# Mutating a minibinder against a putative pre-16S rRNA nuclease

The target is a putative pre-16S rRNA nuclease from Bacillota.

Target sequence: MKILAVDLGDTRTGLAVSDDSEFLASPVCIITERNKDVLLEKITDQAKQLGVCALVMGYPRNMDGSAGPRAQLCAQFAERLKESTGLPVTLWDERCTTVVATGYLNTTNVRGKKRKAVMDAAAASIILQDYLDYRRNQNR

Starting binder: QNEAREERRRRREEERQELREFMEEFMEFQLRRAMRAGPGGIDPETIRRFIRRWMRFMDRAIEEIFEEEEEEEAAEEAAQ

Computed backbone of the complex, before any changes:
Amino acid sequence: MKILAVDLGDTRTGLAVSDDSEFLASPVCIITERNKDVLLEKITDQAKQLGVCALVMGYPRNMDGSAGPRAQLCAQFAERLKESTGLPVTLWDERCTTVVATGYLNTTNVRGKKRKAVMDAAAASIILQDYLDYRRNQNR
Amino acid sequence: QNEAREERRRRREEERQELREFMEEFMEFQLRRAMRAGPGGIDPETIRRFIRRWMRFMDRAIEEIFEEEEEEEAAEEAAQ
């Protein structure tokens, strides 16, 4: 079963997809689109082409656990994705993500605007890999 | 003028290579992480598709970053 991850941005939205066995997250693309209606159509088309059966979307909470305006926008967009694709959409709390990936990036000297830009572009694959790892641990 | 253009082109090619190597290292990190997380191996075709997707993504992402830089440089020159 393939899972599609969506890292929603104001202008750039990242997509990543899992393999059929849900072990590896791979990046798919960055969609440069500010119009959220058009973005929704593009993500729905990608989900169909890839044959995914579920979606996961990053959900940025404040450090105190409250949902700010950004999180509310992500939740609203997630509901639209569910309606458009007909597939389950899971909101993934970003406070639960990426201690492993963040640790790696801290040790590899991520410096410069361009290195940060490529890692931001890969953020959806980081989110998805953390989600896949979490699911495996829950199924044990 | 030609020298300045050629030097800029050379620096951009060096930066492209550095970014690609950086992303390849991250790709390998993610693969090792996934292999540690599960009992048993990941089948070779799954690994091949993972690598293929990363390679295509790296090429596009790096190209877009340099296209954006070129647009910024053109806008700055037009503003002078």

All structures and outcomes here come from computation rather than measurement.

Mutant 1. F22->M + T46->S + W54->L + R60->Q. On binder helix 1, F22 contacts target V110, R115, V118 and M119. On helix 2, T46 meets target D19, W54 meets P27 and A122, and R60 hydrogen-bonds to the V28 backbone. Predicted effect: unfavorable for binding. S46 gains a hydrogen bond to target D19, but M22 loses R115 and M119, and L54 loses A122. Reduced aromatic packing may outweigh the gain.

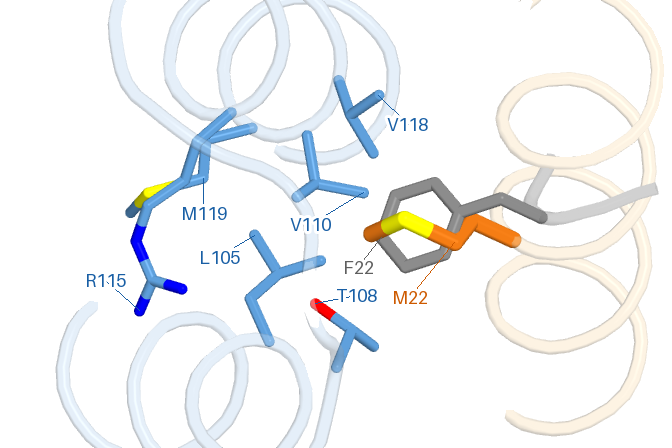
F22->M (old side chain gray, new orange) with target V110, R115, V118 and M119 (blue). These views use one predicted model apiece and draw its polar contacts as dashes; the discussion ignores those that don't recur across predictions.

Mutant 2. A34->Y + R53->S + W54->M + E69->D. Binder A34 touches target L24, R53 touches V17 and S26, W54 covers P27 and A122, and E69 pairs with K114. Predicted binding outlook: strongly negative. The binder cannot be placed reliably, so contacts offer no explanation.

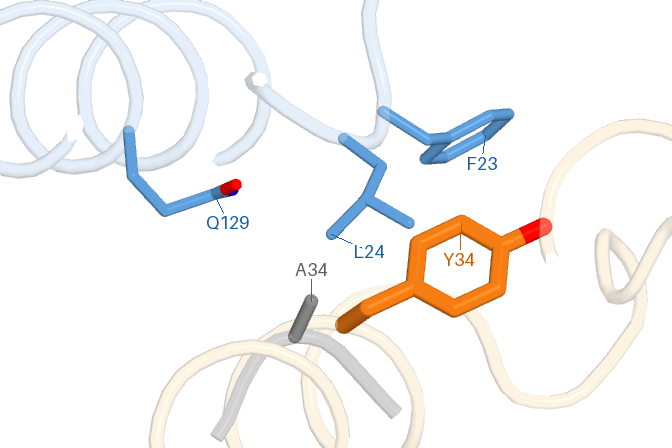
A34->Y with target F23, L24 and Q129.

Mutant 3. F26->N + L31->W + A37->H + E72->D. Binder F26 sits among target Y104, L105, M119 and I126; the others contact L24, R140 and K113, respectively. This binder is predicted to bind more weakly than the incumbent, still the starting design. H37 reaches target D133, but N26 and W31 only graze the surface and D72 loses the salt bridge. Polar asparagine probably suits the hydrophobic patch poorly.

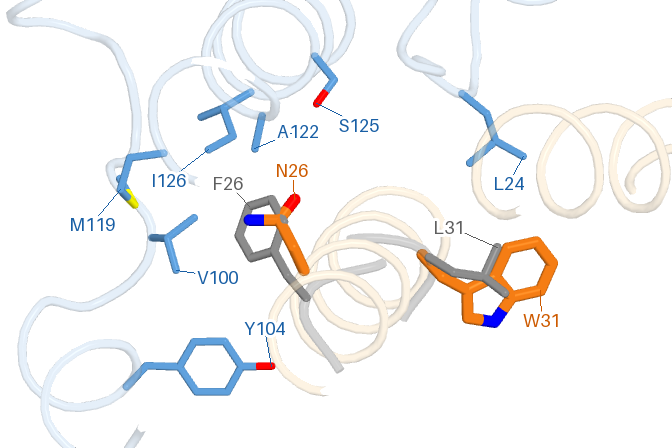
F26->N + L31->W with target L24, Y104, M119 and I126.

Mutant 4. F29->R + A37->R + R60->Q + E64->M. Binder F29 contacts target V100 and Y104, A37 and R60 hydrogen-bond to R140 and V28, and E64 has no stable partner. Predicted direction of binding: upward. R37 lies against target R136, Q60 hydrogen-bonds to the I30 backbone, and M64 meets R12 and I30. This added packing may outweigh the contacts lost at position 29. All four mutations carry forward.

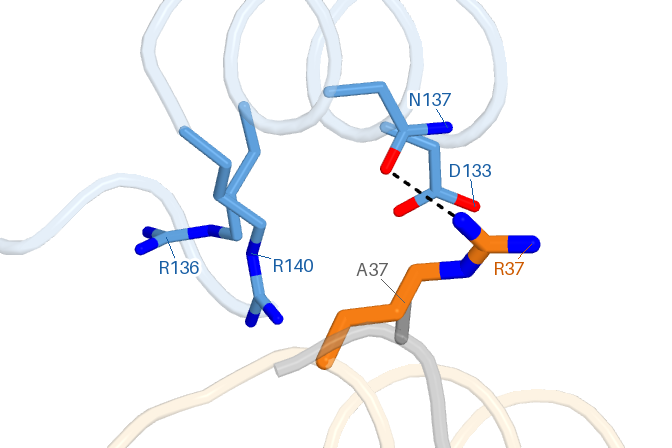
A37->R with target D133, R136 and R140.

Mutant 5. E18->D + Q30->M + F50->L + Q60->Y. Binder E18 pairs with target R111 and R115, Q30 grazes L24 and Q129, F50 spans L24 to S26, and Q60 holds I30. Computed call: worse. D18 and Y60 keep those partners and M30 engages target Q129, but L50 retains only L24. Leucine may be too small to cover this strand.

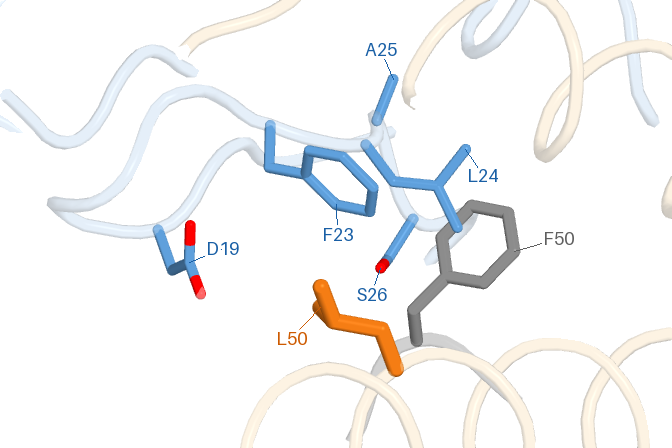
F50->L with target L24, A25 and S26.

Mutant 6. G41->W + T46->M + F57->E + M64->D. Binder loop residue G41 skims target F23, T46 meets D19, F57 bridges P27, I30, A121 and A122, and M64 meets R12 and I30. Predicted effect: highly unfavorable for binding. W41 and D64 lack partners, M46 shifts to target F23, and E57 touches only P27 and V28. A charge in this nonpolar site is probably costly.

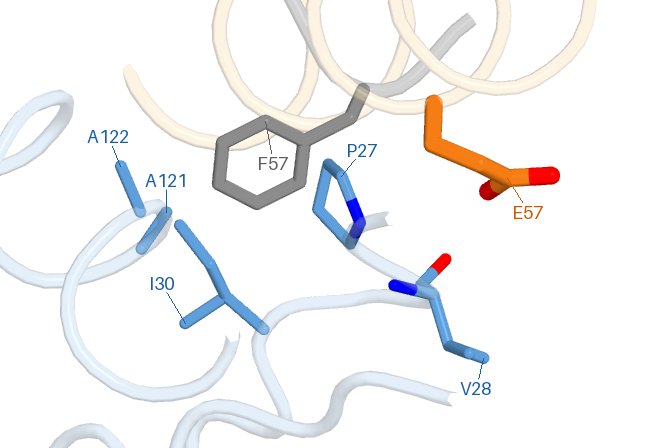
F57->E with target P27, I30, A121 and A122.

Mutant 7. E18->D + G38->A + T46->S + A61->V. Binder E18 pairs with target R111 and R115, G38 is free, T46 meets D19, and A61 hardly reaches A121. Predicted binding outlook: likely positive. D18 trades its salt bridges for target N109 and S46 loosens, while A38 meets F23 and V61 meets A121. These last two may fill small gaps, though neither is tested alone. This mutant becomes the incumbent.

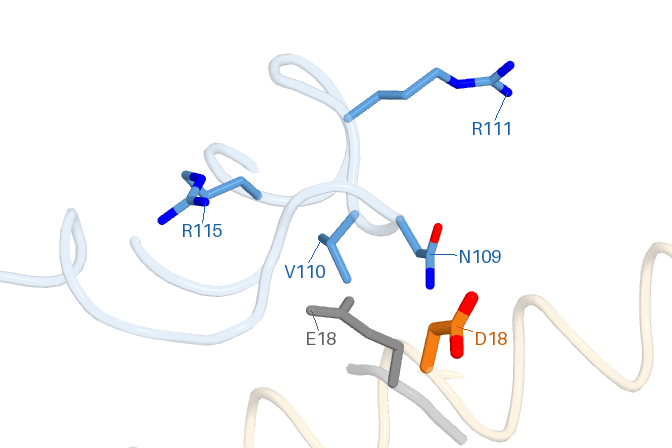
E18->D with target N109, R111 and R115.

Mutant 8. F22->M + R29->Y + F50->Y + M64->I. Binder F22 fills a broad target patch including L105, V110 and M119; R29 skims Y104, F50 spans L24 to S26, and M64 meets R12. This binder is predicted to bind about as strongly as the incumbent, which stays. M22 covers less and Y50 keeps its partners, while Y29 engages target Y104 and I64 adds I30. Gains and losses may cancel.

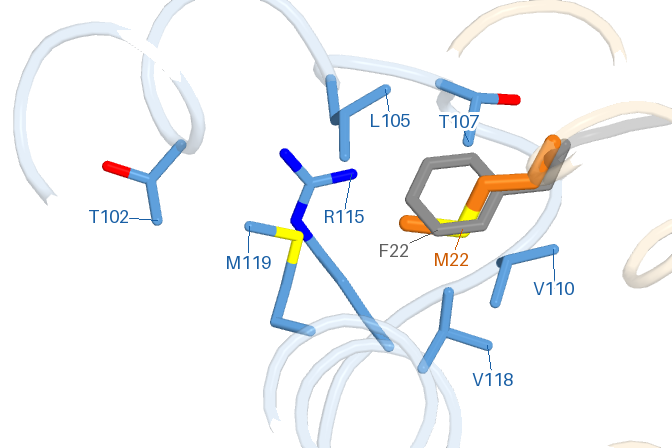
F22->M with target L105, V110, V118 and M119.

Mutant 9. L19->F + R33->H + F50->Y + M64->F. Binder L19 touches target V110 and K114, R33 pairs with D130 and D133, F50 spans L24 to S26, and M64 meets R12. Predicted direction of binding: sharply downward. Y50 holds its place, but F19 loses target V110, F64 loosens, and H33 replaces the salt bridges with a hydrogen bond to D133. Largely neutral histidine probably complements the acidic patch poorly.

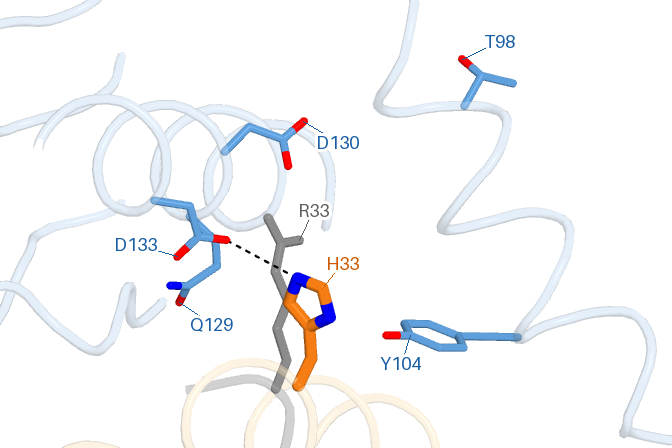
R33->H with target Q129, D130 and D133.

Mutant 10. F22->E + E25->R + A38->L + W54->V. Binder F22 fills the patch around target V110, E25 engages L105 and N106, A38 touches F23, and W54 touches P27. Computed call: much worse. L38 adds target R136 and V54 keeps P27, but E22 retains only V110 and R25 disengages. Glutamate likely fits this mostly hydrophobic patch badly.

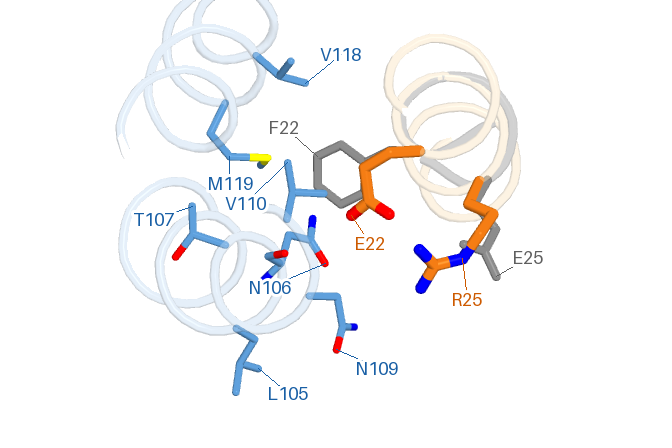
F22->E + E25->R with target L105, N106 and V110.

Mutant 11. A38->V + W54->V + Q60->I + M64->Q. The old residues contact target F23, P27, I30 and R12, respectively. Predicted effect: highly unfavorable for binding. Both valines keep their partners, while I60 and Q64 detach. The isoleucine side chain cannot hydrogen-bond to target I30, which may compound the loss of tryptophan's bulk.

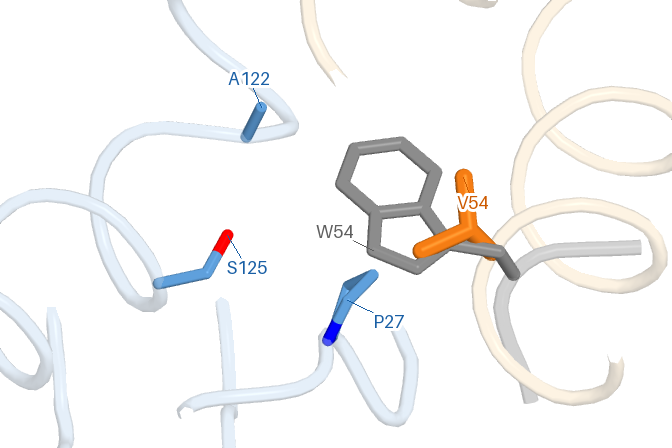
W54->V with target P27, A122 and S125.

Mutant 12. E15->D + F22->M + W54->L + E69->L. Both binder glutamates pair with target K114, F22 fills the V110 patch, and W54 rests on P27. Predicted binding outlook: likely negative. The binder shifts. D15 keeps its salt bridge, L69 offers only packing, M22 touches just target K114 and R115, and L54 nearly leaves P27. Smaller side chains may seat the helices less securely.

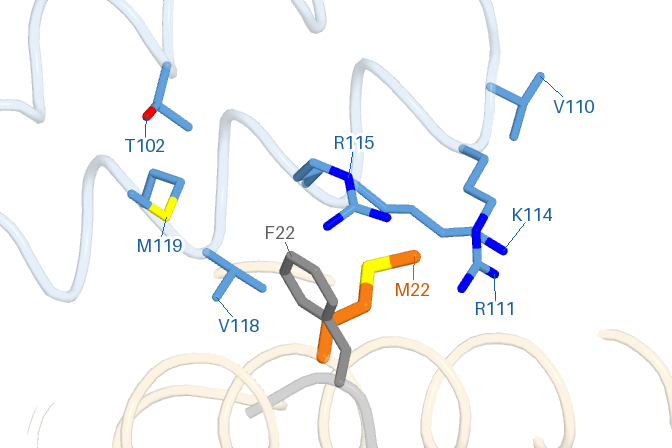
F22->M with target V110, K114 and R115.

Mutant 13. D18->N + L19->V + A38->L + Q60->L. Binder D18 touches target N109, L19 touches V110 and K114, A38 meets F23, and Q60 holds I30. Binding is predicted to be weaker than the incumbent's. L38 adds target R136, but N18 loosens, V19 loses K114 and L60 detaches. The missing hydrogen bond to target I30 may again contribute.

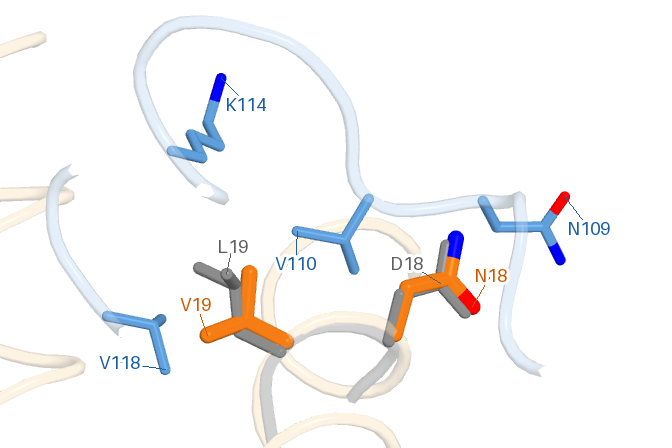
L19->V + D18->N with target N109, V110 and K114.

Mutant 14. R29->I + R37->H + W54->Y + M64->Q. Binder R29 skims target A101 and Y104, R37 pairs with D133, W54 meets P27, and M64 meets R12. Predicted direction of binding: sharply downward. I29 gains target L105 and Y54 keeps P27, but H37 forms no salt bridge and Q64 leaves R12. Weaker charge pairing at target D133 is one plausible cause.

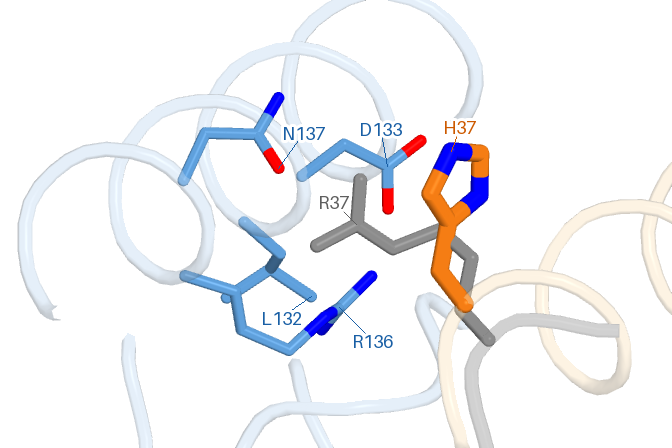
R37->H with target D133 and R136.

Mutant 15. D18->E + E25->K + R29->K + F50->E. Binder D18 touches target N109, E25 engages L105 and N106, R29 skims Y104, and F50 spans L24 to S26. Computed call: much worse. The mutated helix 1 residues all disengage, and E50 hydrogen-bonds to target S26 but loses A25. That bond probably cannot replace aromatic packing.

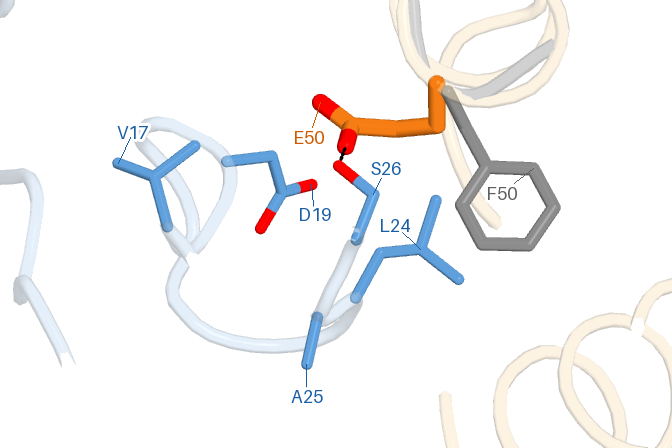
F50->E with target L24, A25 and S26.

Mutant 16. L31->Y + I47->V + R53->K + F57->Q. Binder L31 and, marginally, I47 touch target L24; R53 meets V17 and S26; F57 bridges the P27 strand and A121 helix. Predicted effect: highly unfavorable for binding. The binder moves: Y31 keeps target L24, V47 and K53 detach, and Q57 merely brushes S26 and P27. Position 57 seems to need hydrophobic bulk.

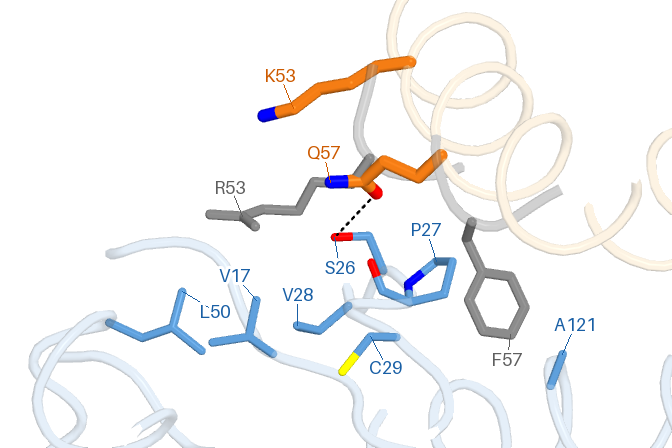
F57->Q + R53->K with target V17, S26, P27 and A121.

Mutant 17. F22->L + F50->A + E68->R + E72->D. The binder phenylalanines cover the target's V110 and L24 patches, while E68 and E72 pair with R12 and K113. Predicted binding outlook: likely negative. L22 retains only target R115 and V118, and A50 only L24. Both salt bridges vanish, and R68 probably repels target R12.

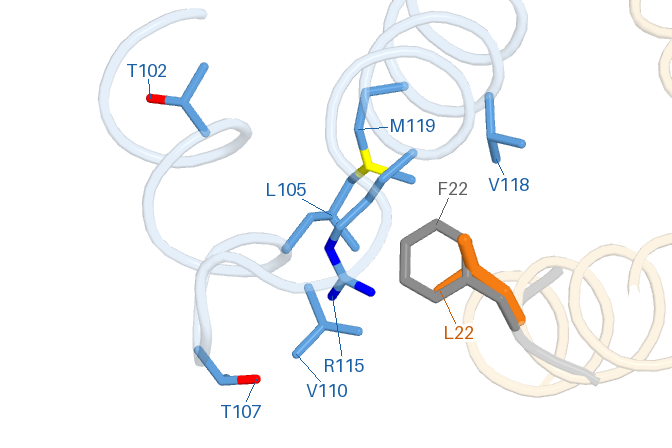
F22->L with target V110, R115 and V118.

Mutant 18. F26->Y + R33->K + A38->K + R53->E. Binder F26 contacts target V100, M119, A122 and I126; R33 engages Q129, D130 and D133; A38 meets F23; R53 meets V17 and S26. This binder is predicted to bind more weakly than the incumbent. K38 keeps target F23, but Y26 loses V100 and A122, K33 holds only D133, and E53 loosens. Lysine may lack arginine's ability to span both aspartates.

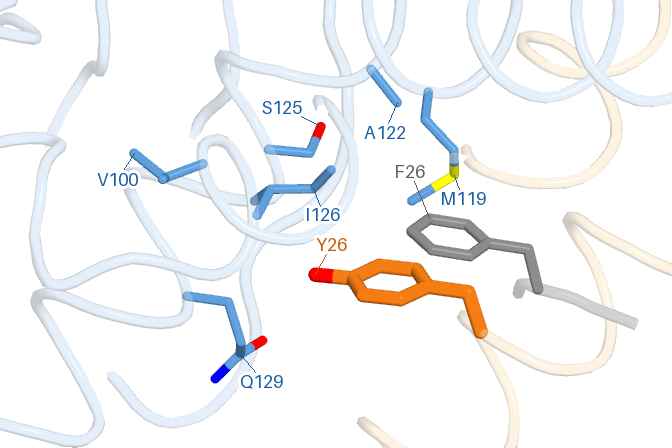
F26->Y with target V100, M119, A122 and I126.

The best design overall is mutant 7, with a confidently predicted interface. Relative to the start, it carries E18->D + F29->R + A37->R + G38->A + T46->S + R60->Q + A61->V + E64->M.

Final binder: QNEAREERRRRREEERQDLREFMEEFMERQLRRAMRRAPGGIDPESIRRFIRRWMRFMDQVIEMIFEEEEEEEAAEEAAQ

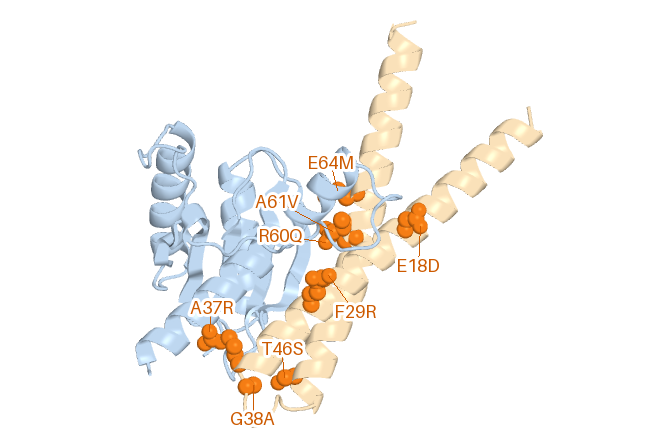
The final complex, with the target pale blue, the binder pale orange and the mutated side chains as orange spheres.

Because mutations always come in groups, the preferences of single positions are inferences. The predictions favor an aromatic binder core: F22 and F26 against the hydrophobic surface around target M119, F50 along L24 to S26, and W54 and F57 beside P27. Methionine at 22 and tyrosine at 50 are tolerated in one combination.

Around this core, they favor arginines at binder 33 and 37 facing the target's D130/D133 patch, and glutamates at 68, 69 and 72 facing R12, K114 and K113. They also favor glutamine at 60 for the target I30 backbone, small nonpolar residues at 38 and 61, and methionine or isoleucine at 64.

They disfavor polar or charged replacements in the core, smaller residues at 54, histidine in place of the salt-bridging arginines, and positive charge beside target R12.